# An antibody Fv against CheW from Bacillota

The target was the CheW protein from Bacillota: MSVQLVVFALGTDEYGIDISTINGILRAKKFKIQSLPDTDKSIEGIINLRGQINYIFNLRTKFNLVKKEFLEESKFIMLNVNGSTTGCIVDEVTDIVKLDDQDIQLAPEFINTCSSSYITGIGKLEDRMIIILDPQKIFAKEINLIE

The starting Fv, numbered sequentially along each chain, was: VH: QVQLQQSGPGLVKPSGTLSLTCAVSGASSSSNYTLSWVRQSPGRGLEWIGGIDSSGTTNYSPSLKSRVTMSVDQPKNQFSLHLTSVTAADTAVYYCARRNVVIVYWGQGTLVTVSS VL: DIQLTQSPSSLSVSVGDRVTITCRASQAIDDEFAWYQQKPGKAPKLLLYAIDIRQSGVPSRFSGSGSGTDFTLTISSLQPEDFATYYCQHNYGRTFFGGGTKVEIK

Predicted structure:
Amino acid sequence: MSVQLVVFALGTDEYGIDISTINGILRAKKFKIQSLPDTDKSIEGIINLRGQINYIFNLRTKFNLVKKEFLEESKFIMLNVNGSTTGCIVDEVTDIVKLDDQDIQLAPEFINTCSSSYITGIGKLEDRMIIILDPQKIFAKEINLIE
Amino acid sequence: QVQLQQSGPGLVKPSGTLSLTCAVSGASSSSNYTLSWVRQSPGRGLEWIGGIDSSGTTNYSPSLKSRVTMSVDQPKNQFSLHLTSVTAADTAVYYCARRNVVIVYWGQGTLVTVSS
Amino acid sequence: DIQLTQSPSSLSVSVGDRVTITCRASQAIDDEFAWYQQKPGKAPKLLLYAIDIRQSGVPSRFSGSGSGTDFTLTISSLQPEDFATYYCQHNYGRTFFGGGTKVEIK
């Protein structure tokens, strides 16, 4: 069995999301993100994409990482989460890779805290380690808050 | 491991119907995708004919929409192209292509000649 | 409908040359923009998606840039296997192809 991932960076760490859950990849600099008052901090705001409102999540905030200004190479990865189109902003899209089962080490429970179940495993590619995420689980809490 | 295998006749009489099938293997049935048909006349560029997405929605090239239909046999994962009232201008290599957003897989191509 | 105009329609170049191919859209388009390579008798091969994202296995000598109506494919140092025809593509419900650019020896 194999999985195809879009690989992206947050700082020096690489993450991967199954390509089958991705609806598009856009350059973030082309959009104005409109902030929403009184919302979860991981919700960066909304954008207008082709006449439709899309929520943009900040993965650095979700992962308790240092929040940084968006870069020239920053991208939105647009996802379909429970029928809702949403996106997350990342520092850079670095690769599109195919990994087989032997390339993936499943995340042990003791590495995942009670709120970190969205990590499905660690992909190994040459000397790179890719943290594999389940987008349906990453934003499940935040989607419920905005409904 | 996703493979697209095309089949169908390579010769069609004028005013007849061009019919092609694209069998998809190795693909997840739950993936978002669009299965498209693209043709290329000898010595010319690529021309999009139309596509059918994972929800079953079809979208056709405006110049061909009156003559084209596309369908899918979901259990067999087989996609069909029908182009009616063909003329010599429809002589081309026909490709099916499956796009899963950033990845695209192509069929082997089928030369269809419209000749009496 | 969106029209994509590629230029030049053909290039005569040598191994090691830097190659630049442009694609102009008839109106501003978003980042659902791709570049394909096609060799005679073969189906097209996707090189770049979302303007500048290389597909797995595509050499780093291939790069893409652009926004709005103007897009560019660059081959920094042409290799013998790069002699082919190149197409730009935009997707938005419908698919639009450029007319192609044939890159030839000499």

None of these binders was made or tested, and every structure and binding effect here is a prediction.

## CDR-H1 and CDR-L1

We begin with heavy S31R, in CDR-H1, where the serine had no lasting contact with the target. With this mutation, the binder was predicted to hold the target far less firmly. The arginine found no partner either. Light I51 picked up target R27, while heavy V102 lost target I96. The contacts do little to explain so large a drop.

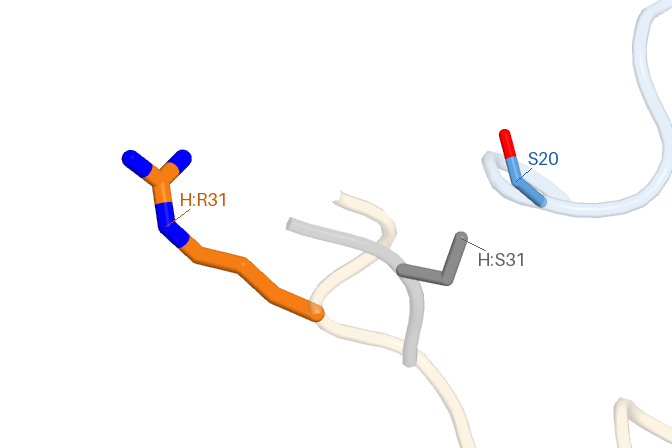
Heavy S31R beside target S20, with the old side chain in gray, the new one in orange and the target in blue. The close-ups each come from a single predicted structure, whose polar contacts are dashed; only those that persist from model to model count as bonds in the text.

Round two tried light I29Y, in CDR-L1, at an isoleucine that only grazed target K30. Per the model, binding moved sharply downward. The tyrosine made no steady contact, although light E32 gained a salt bridge to target R50. Perhaps the isoleucine had been supporting the shape of its own loop, a job the larger ring did poorly.

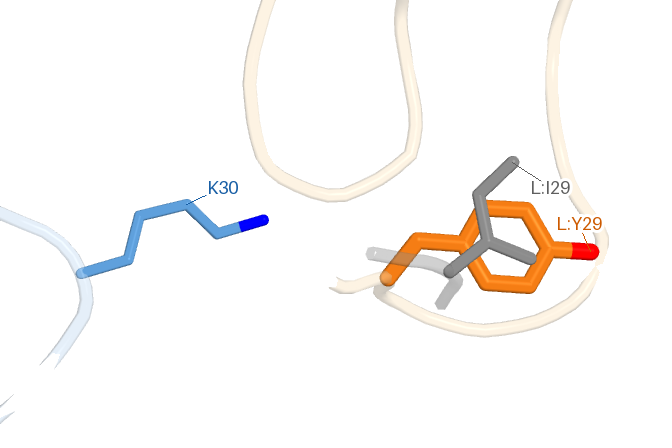
Light I29Y with target K30.

## CDR-L2 and CDR-H3

Next came light Q55L, in CDR-L2, where the glutamine brushed target I96. There was reason to expect weaker binding from this mutation. The leucine made no stable contact with the target, and both the hydrogen bond from heavy Y105 to target Q4 and the salt bridge from light D52 to target K75 disappeared. A polar side chain may have suited this spot better, despite the hydrophobic neighbor.

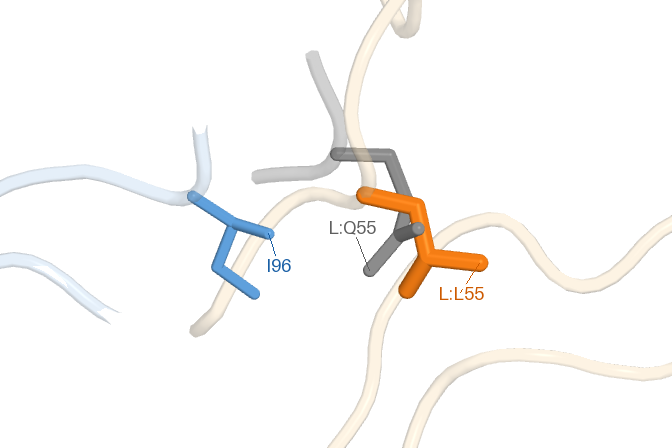
Light Q55L with target I96.

Two positions back in that loop, light I53Y replaced an isoleucine nestled against target I25, V93 and I96, all on strands. It seemed that this left predicted affinity much lower. The model could no longer place the binder with confidence. That hydrophobic patch probably had too little room for a long aromatic ring tipped with a hydroxyl.

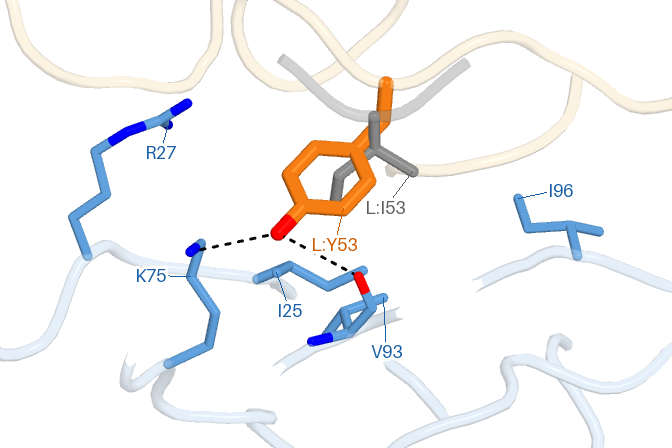
Light I53Y among target I25, R27, K75, V93 and I96.

Round five combined heavy N100D/I103K with light S56R. In CDR-H3, N100 had skimmed target I19 and S20 and I103 had rested on target I19, while light S56 just reached target I96. With these mutations, the modelled binder held the target much less firmly, and no reliable pose emerged. Putting charges beside hydrophobic residues may have been costly, but we cannot single out one mutation.

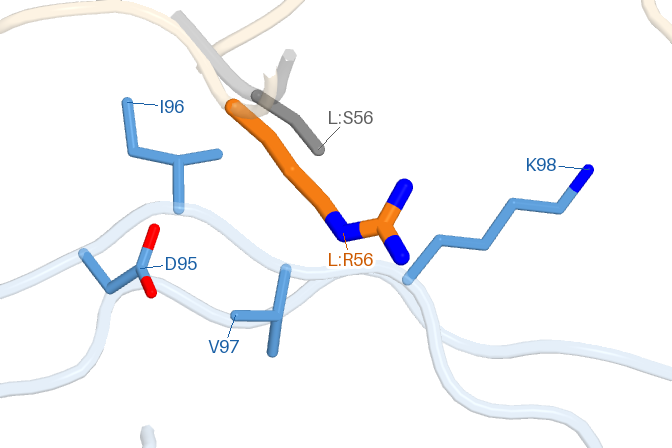
Light S56R, laid onto the earlier design's pose, with target D95, I96, V97 and K98.

## Around target R27, R50 and S20

Now to light D31R, in CDR-L1. The aspartate lay against target L26 and R27, hydrogen-bonded to the R27 backbone, and formed salt bridges with R27 and K30. Computed binding moved steeply downward relative to the best design so far, still the starting one. The complex had no dependable pose, most likely because a positive charge now faced two positive target residues.

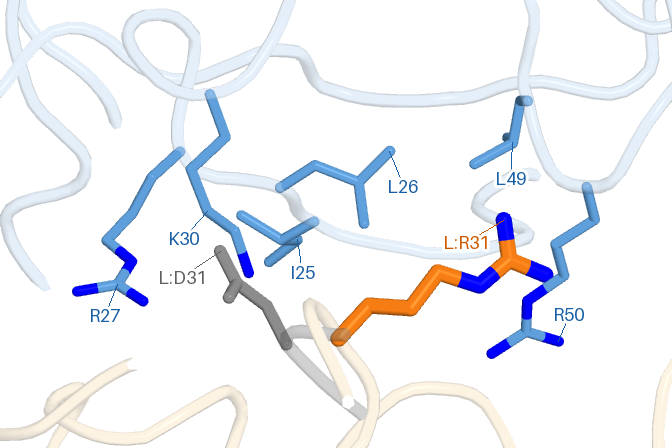
Light D31R, laid onto the earlier design's pose, near target L26, R27, K30 and R50.

Round seven brought heavy V101G together with light E32F/I53L. Heavy V101 had packed against target I22 and N23, light E32 had only glancing contact with target N23, G24 and R50, and light I53 sat on its hydrophobic patch. There was reason to expect stronger binding, and this became the best design so far.

The glycine nearly let go of its partners, but the phenylalanine lay on target L26 and R50, and the leucine on target V93, D95 and I96. Light Y49 gained target G24 and light S56 gained target I96, while heavy V102 lost I96 and heavy Y105 lost its bond to target Q4. An aromatic ring suits both a leucine and the flat end of an arginine, so F32 plausibly helped, though the three mutations were never separated.

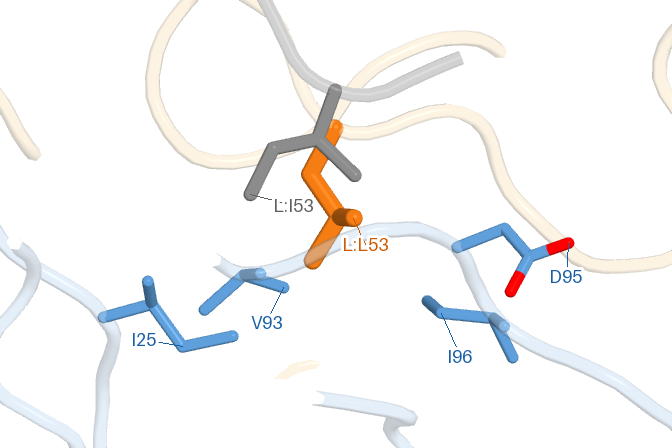
Light I53L with target I25, V93, D95 and I96.

On that new background came light D31L, replacing the aspartate that still engaged target L26, R27 and K30. Predicted affinity seemed to be left far lower, and the binder's position became uncertain. Leucine is close to aspartate in shape, but its side chain offers neither a salt bridge nor a hydrogen bond. This suggests that filling the space was not enough.

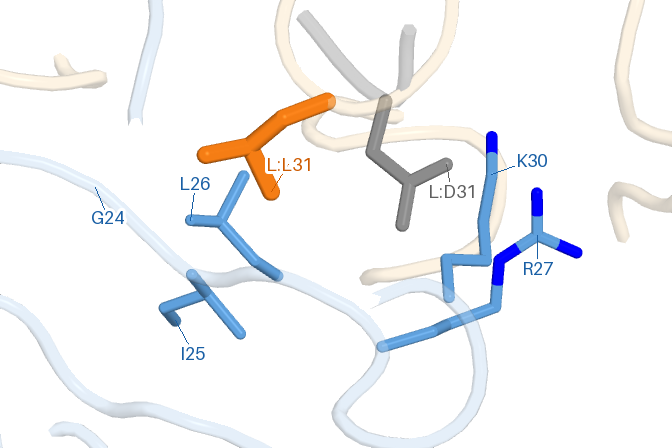
Light D31L, laid onto the earlier design's pose, near target L26, R27 and K30.

Round nine made light N91D, in CDR-L3, at a residue whose backbone hydrogen-bonded to R50, on a target loop. With this mutation, the binder was predicted to hold the target more firmly, and we carry it forward.

The backbone bond remained. Heavy N100 settled on target S20, light F32 reached target G24, and heavy Y105 recovered its bond to target Q4. Meanwhile light Y49 left G24, and light L53 and S56 left target I96. A negative charge near R50 may have been favorable, although no new salt bridge appeared.

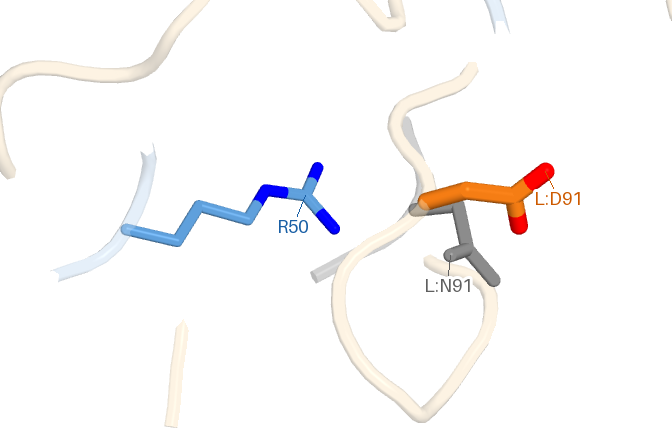
Light N91D with target R50.

Then came light D31S. By now the aspartate lay against target L26 and R27, with both a hydrogen bond to the R27 backbone and a salt bridge to its side chain. Per the model, binding moved a long way downward.

The serine kept the L26 contact and the backbone bond, but lost the salt bridge and the packing against R27. Light F32 also came off target G24 and R50, and heavy N100 off target S20. Arginine, leucine and serine had all fared badly here, and the simplest inference is that the site needed a negative charge.

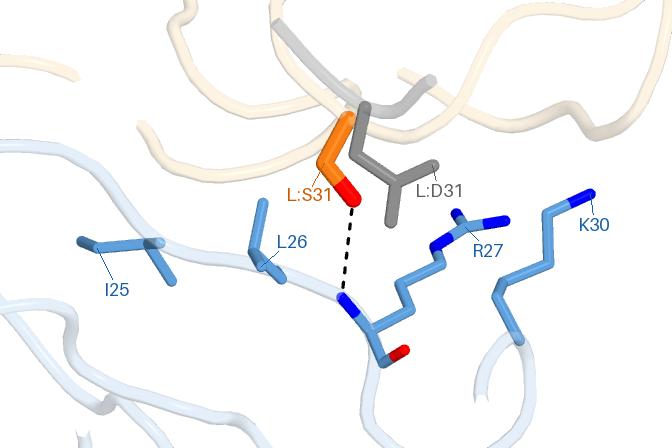
Light D31S with target I25, L26, R27 and K30.

Round eleven tried heavy S31G, at the serine that still had no steady partner. There was reason to expect binding neither stronger nor weaker, so the serine stayed. The glycine brushed target S20, and heavy N32 formed a backbone-to-backbone hydrogen bond with it, while heavy N100 lost its contact there. Given the earlier arginine, this position seemed to tolerate small residues better than a large, charged one.

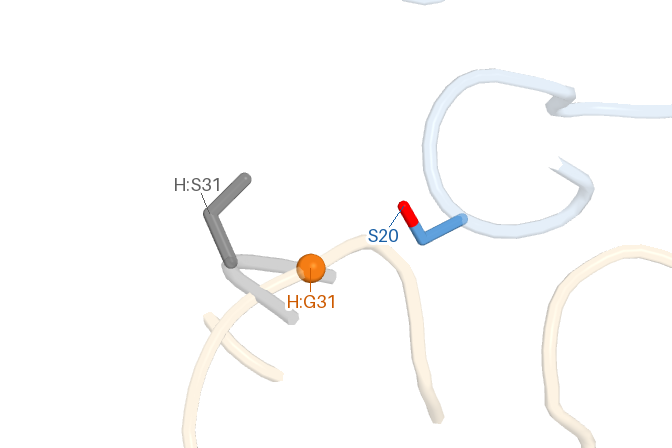
Heavy S31G with target S20.

## CDR-L2 and the third loops

Round twelve joined heavy I103R to light L53S/Y92L. Heavy I103 had been resting on target I19 and I96, light L53 on target I25, K75 and V93, and light Y92 on target R50. It seemed that the combination left computed affinity much lower, with no trustworthy pose. Three packing side chains had changed at once, so any or all could have been responsible.

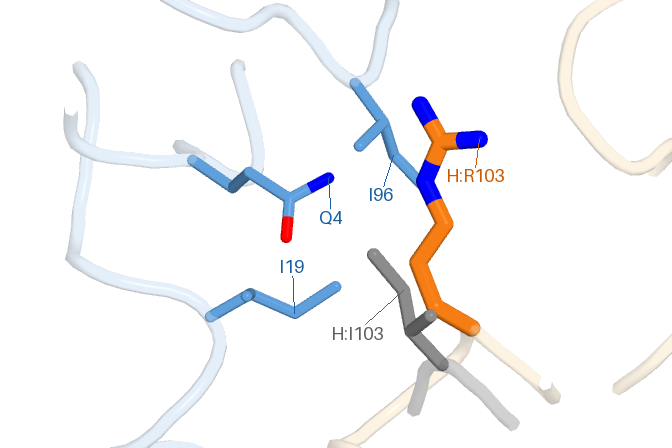
Heavy I103R with target Q4, I19 and I96.

Next was light L53V alone, shortening the leucine that met target I25, K75 and V93. With this mutation, the binder was expected to hold the target far less firmly.

The valine touched target I25 and I96, but no longer K75 or V93. Light S56 gained I96, whereas light Y49 lost it, and light I51 and S67 lost target R27 and K30, respectively. The patch appeared to be particular about size, with valine too short, tyrosine too bulky, and isoleucine or leucine a fit.

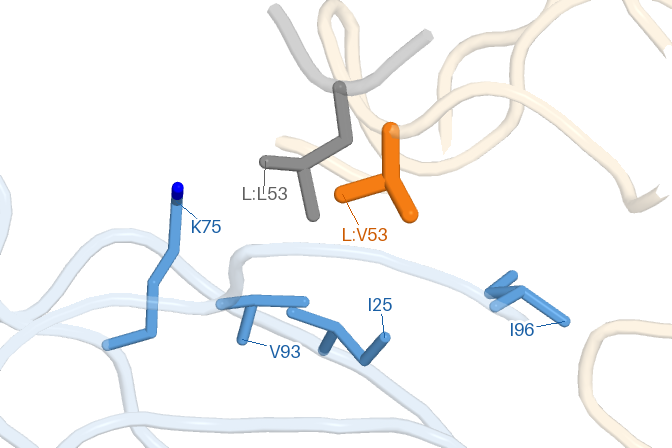
Light L53V with target I25, K75, V93 and I96.

Light Y92A then removed the CDR-L3 ring that lay against target R50. Modelled binding moved downward relative to the best design so far. The alanine hardly reached the arginine. Light Y49 traded target I96 for G24 and light L53 regained I96, while heavy N100 and light I51 lost target S20 and R27. The ring had probably provided a useful broad surface for the arginine.

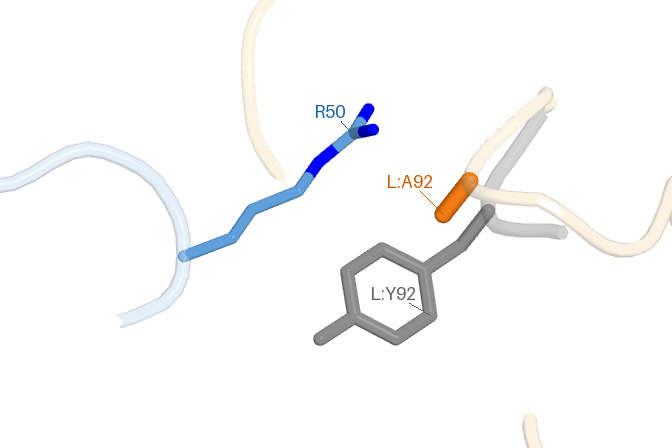
Light Y92A with target R50.

Round fifteen tested light D52R, at the CDR-L2 aspartate that formed a salt bridge with target K75. There was reason to expect much weaker binding. The model settled on no convincing arrangement. Reversing the charge presumably turned attraction into repulsion, and the added bulk may have hurt too.

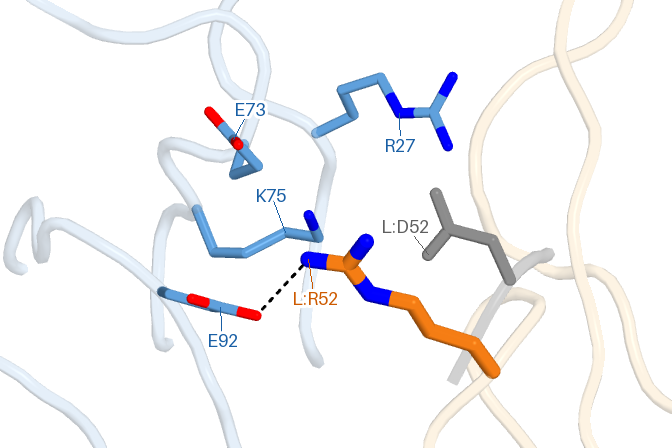
Light D52R with target R27, E73, K75 and E92.

Next door, light I51E replaced an isoleucine lying against target R27. Predicted affinity seemed to end up far lower. The glutamate kept that contact and even added a salt bridge to R27. However, light D52 lost its bridge to target K75, light D91 its bond to target R50, and heavy N100 its contact with target S20. Another acid near light D31 and D52 may have disturbed the existing pairings.

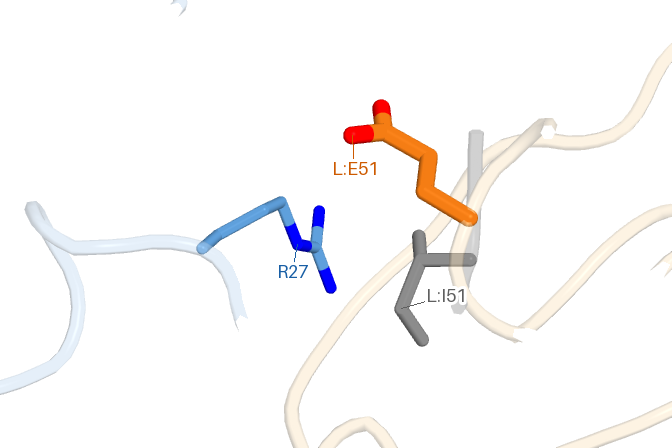
Light I51E with target R27.

Round seventeen made light Q55N, shortening the glutamine that just skimmed target I96. With this mutation, the binder was predicted to hold the target more firmly, and it became the best design so far.

The asparagine hydrogen-bonded to target Q4, and the pose shifted. Heavy R98 bonded to the backbone of target S20, and heavy N100 to the backbones of target S20 and I22. In exchange, heavy I103 left target I19, heavy Y105 lost its bond to Q4, and light I51 left target R27. The shorter amide may have allowed this new seating through a hydrogen bond that leucine could not offer.

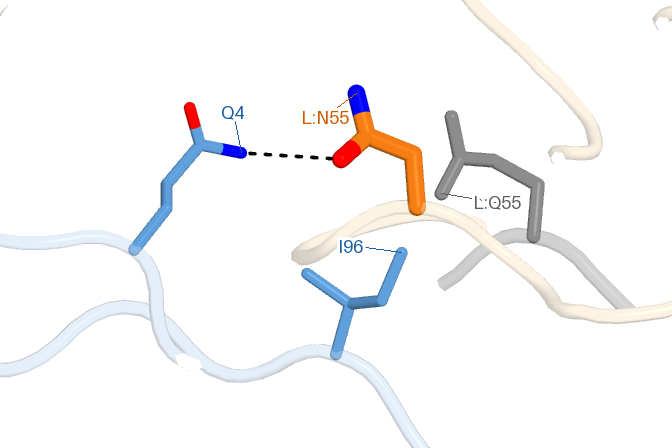
Light Q55N with target Q4 and I96.

## The whole interface

The best design overall carried heavy V101G and light E32F/I53L/Q55N/N91D. It was predicted to bind far more strongly than the starting design, with a confidently modelled interface.

Its sequence was: VH: QVQLQQSGPGLVKPSGTLSLTCAVSGASSSSNYTLSWVRQSPGRGLEWIGGIDSSGTTNYSPSLKSRVTMSVDQPKNQFSLHLTSVTAADTAVYYCARRNGVIVYWGQGTLVTVSS VL: DIQLTQSPSSLSVSVGDRVTITCRASQAIDDFFAWYQQKPGKAPKLLLYAIDLRNSGVPSRFSGSGSGTDFTLTISSLQPEDFATYYCQHDYGRTFFGGGTKVEIK

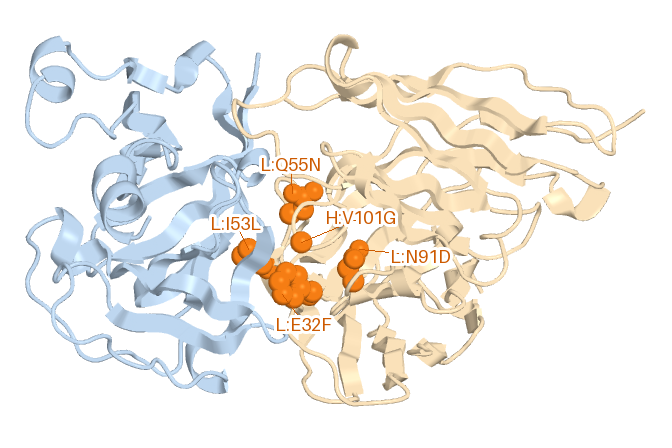
The final complex, with the target in pale blue, the binder in pale orange and the side chains that differ from the start as orange spheres.

So what did this target want? The predictions favored acids and aromatic rings around its arginines. Light D31 paired with target R27, and every replacement tried was costly. Target R50 was met by a salt bridge from light D30, the backbone of light D91, and the rings of light F32 and Y92.

On the strand patch around target V93 and I96, the predictions favored a medium-sized aliphatic residue at light 53, with light Y49 and A50 covering nearby target I25. At the edges they favored polar groups, with light N55 and S56 bonding to target Q4, and heavy R98 and N100 to the backbone around target S20.

They argued against arginine at light 31, light 52 or heavy 31, tyrosine at light 29 or 53, leucine at light 55, and trimming light 53 or 92. They also argued against an extra acid at light 51, where the new salt bridge came at the expense of other contacts.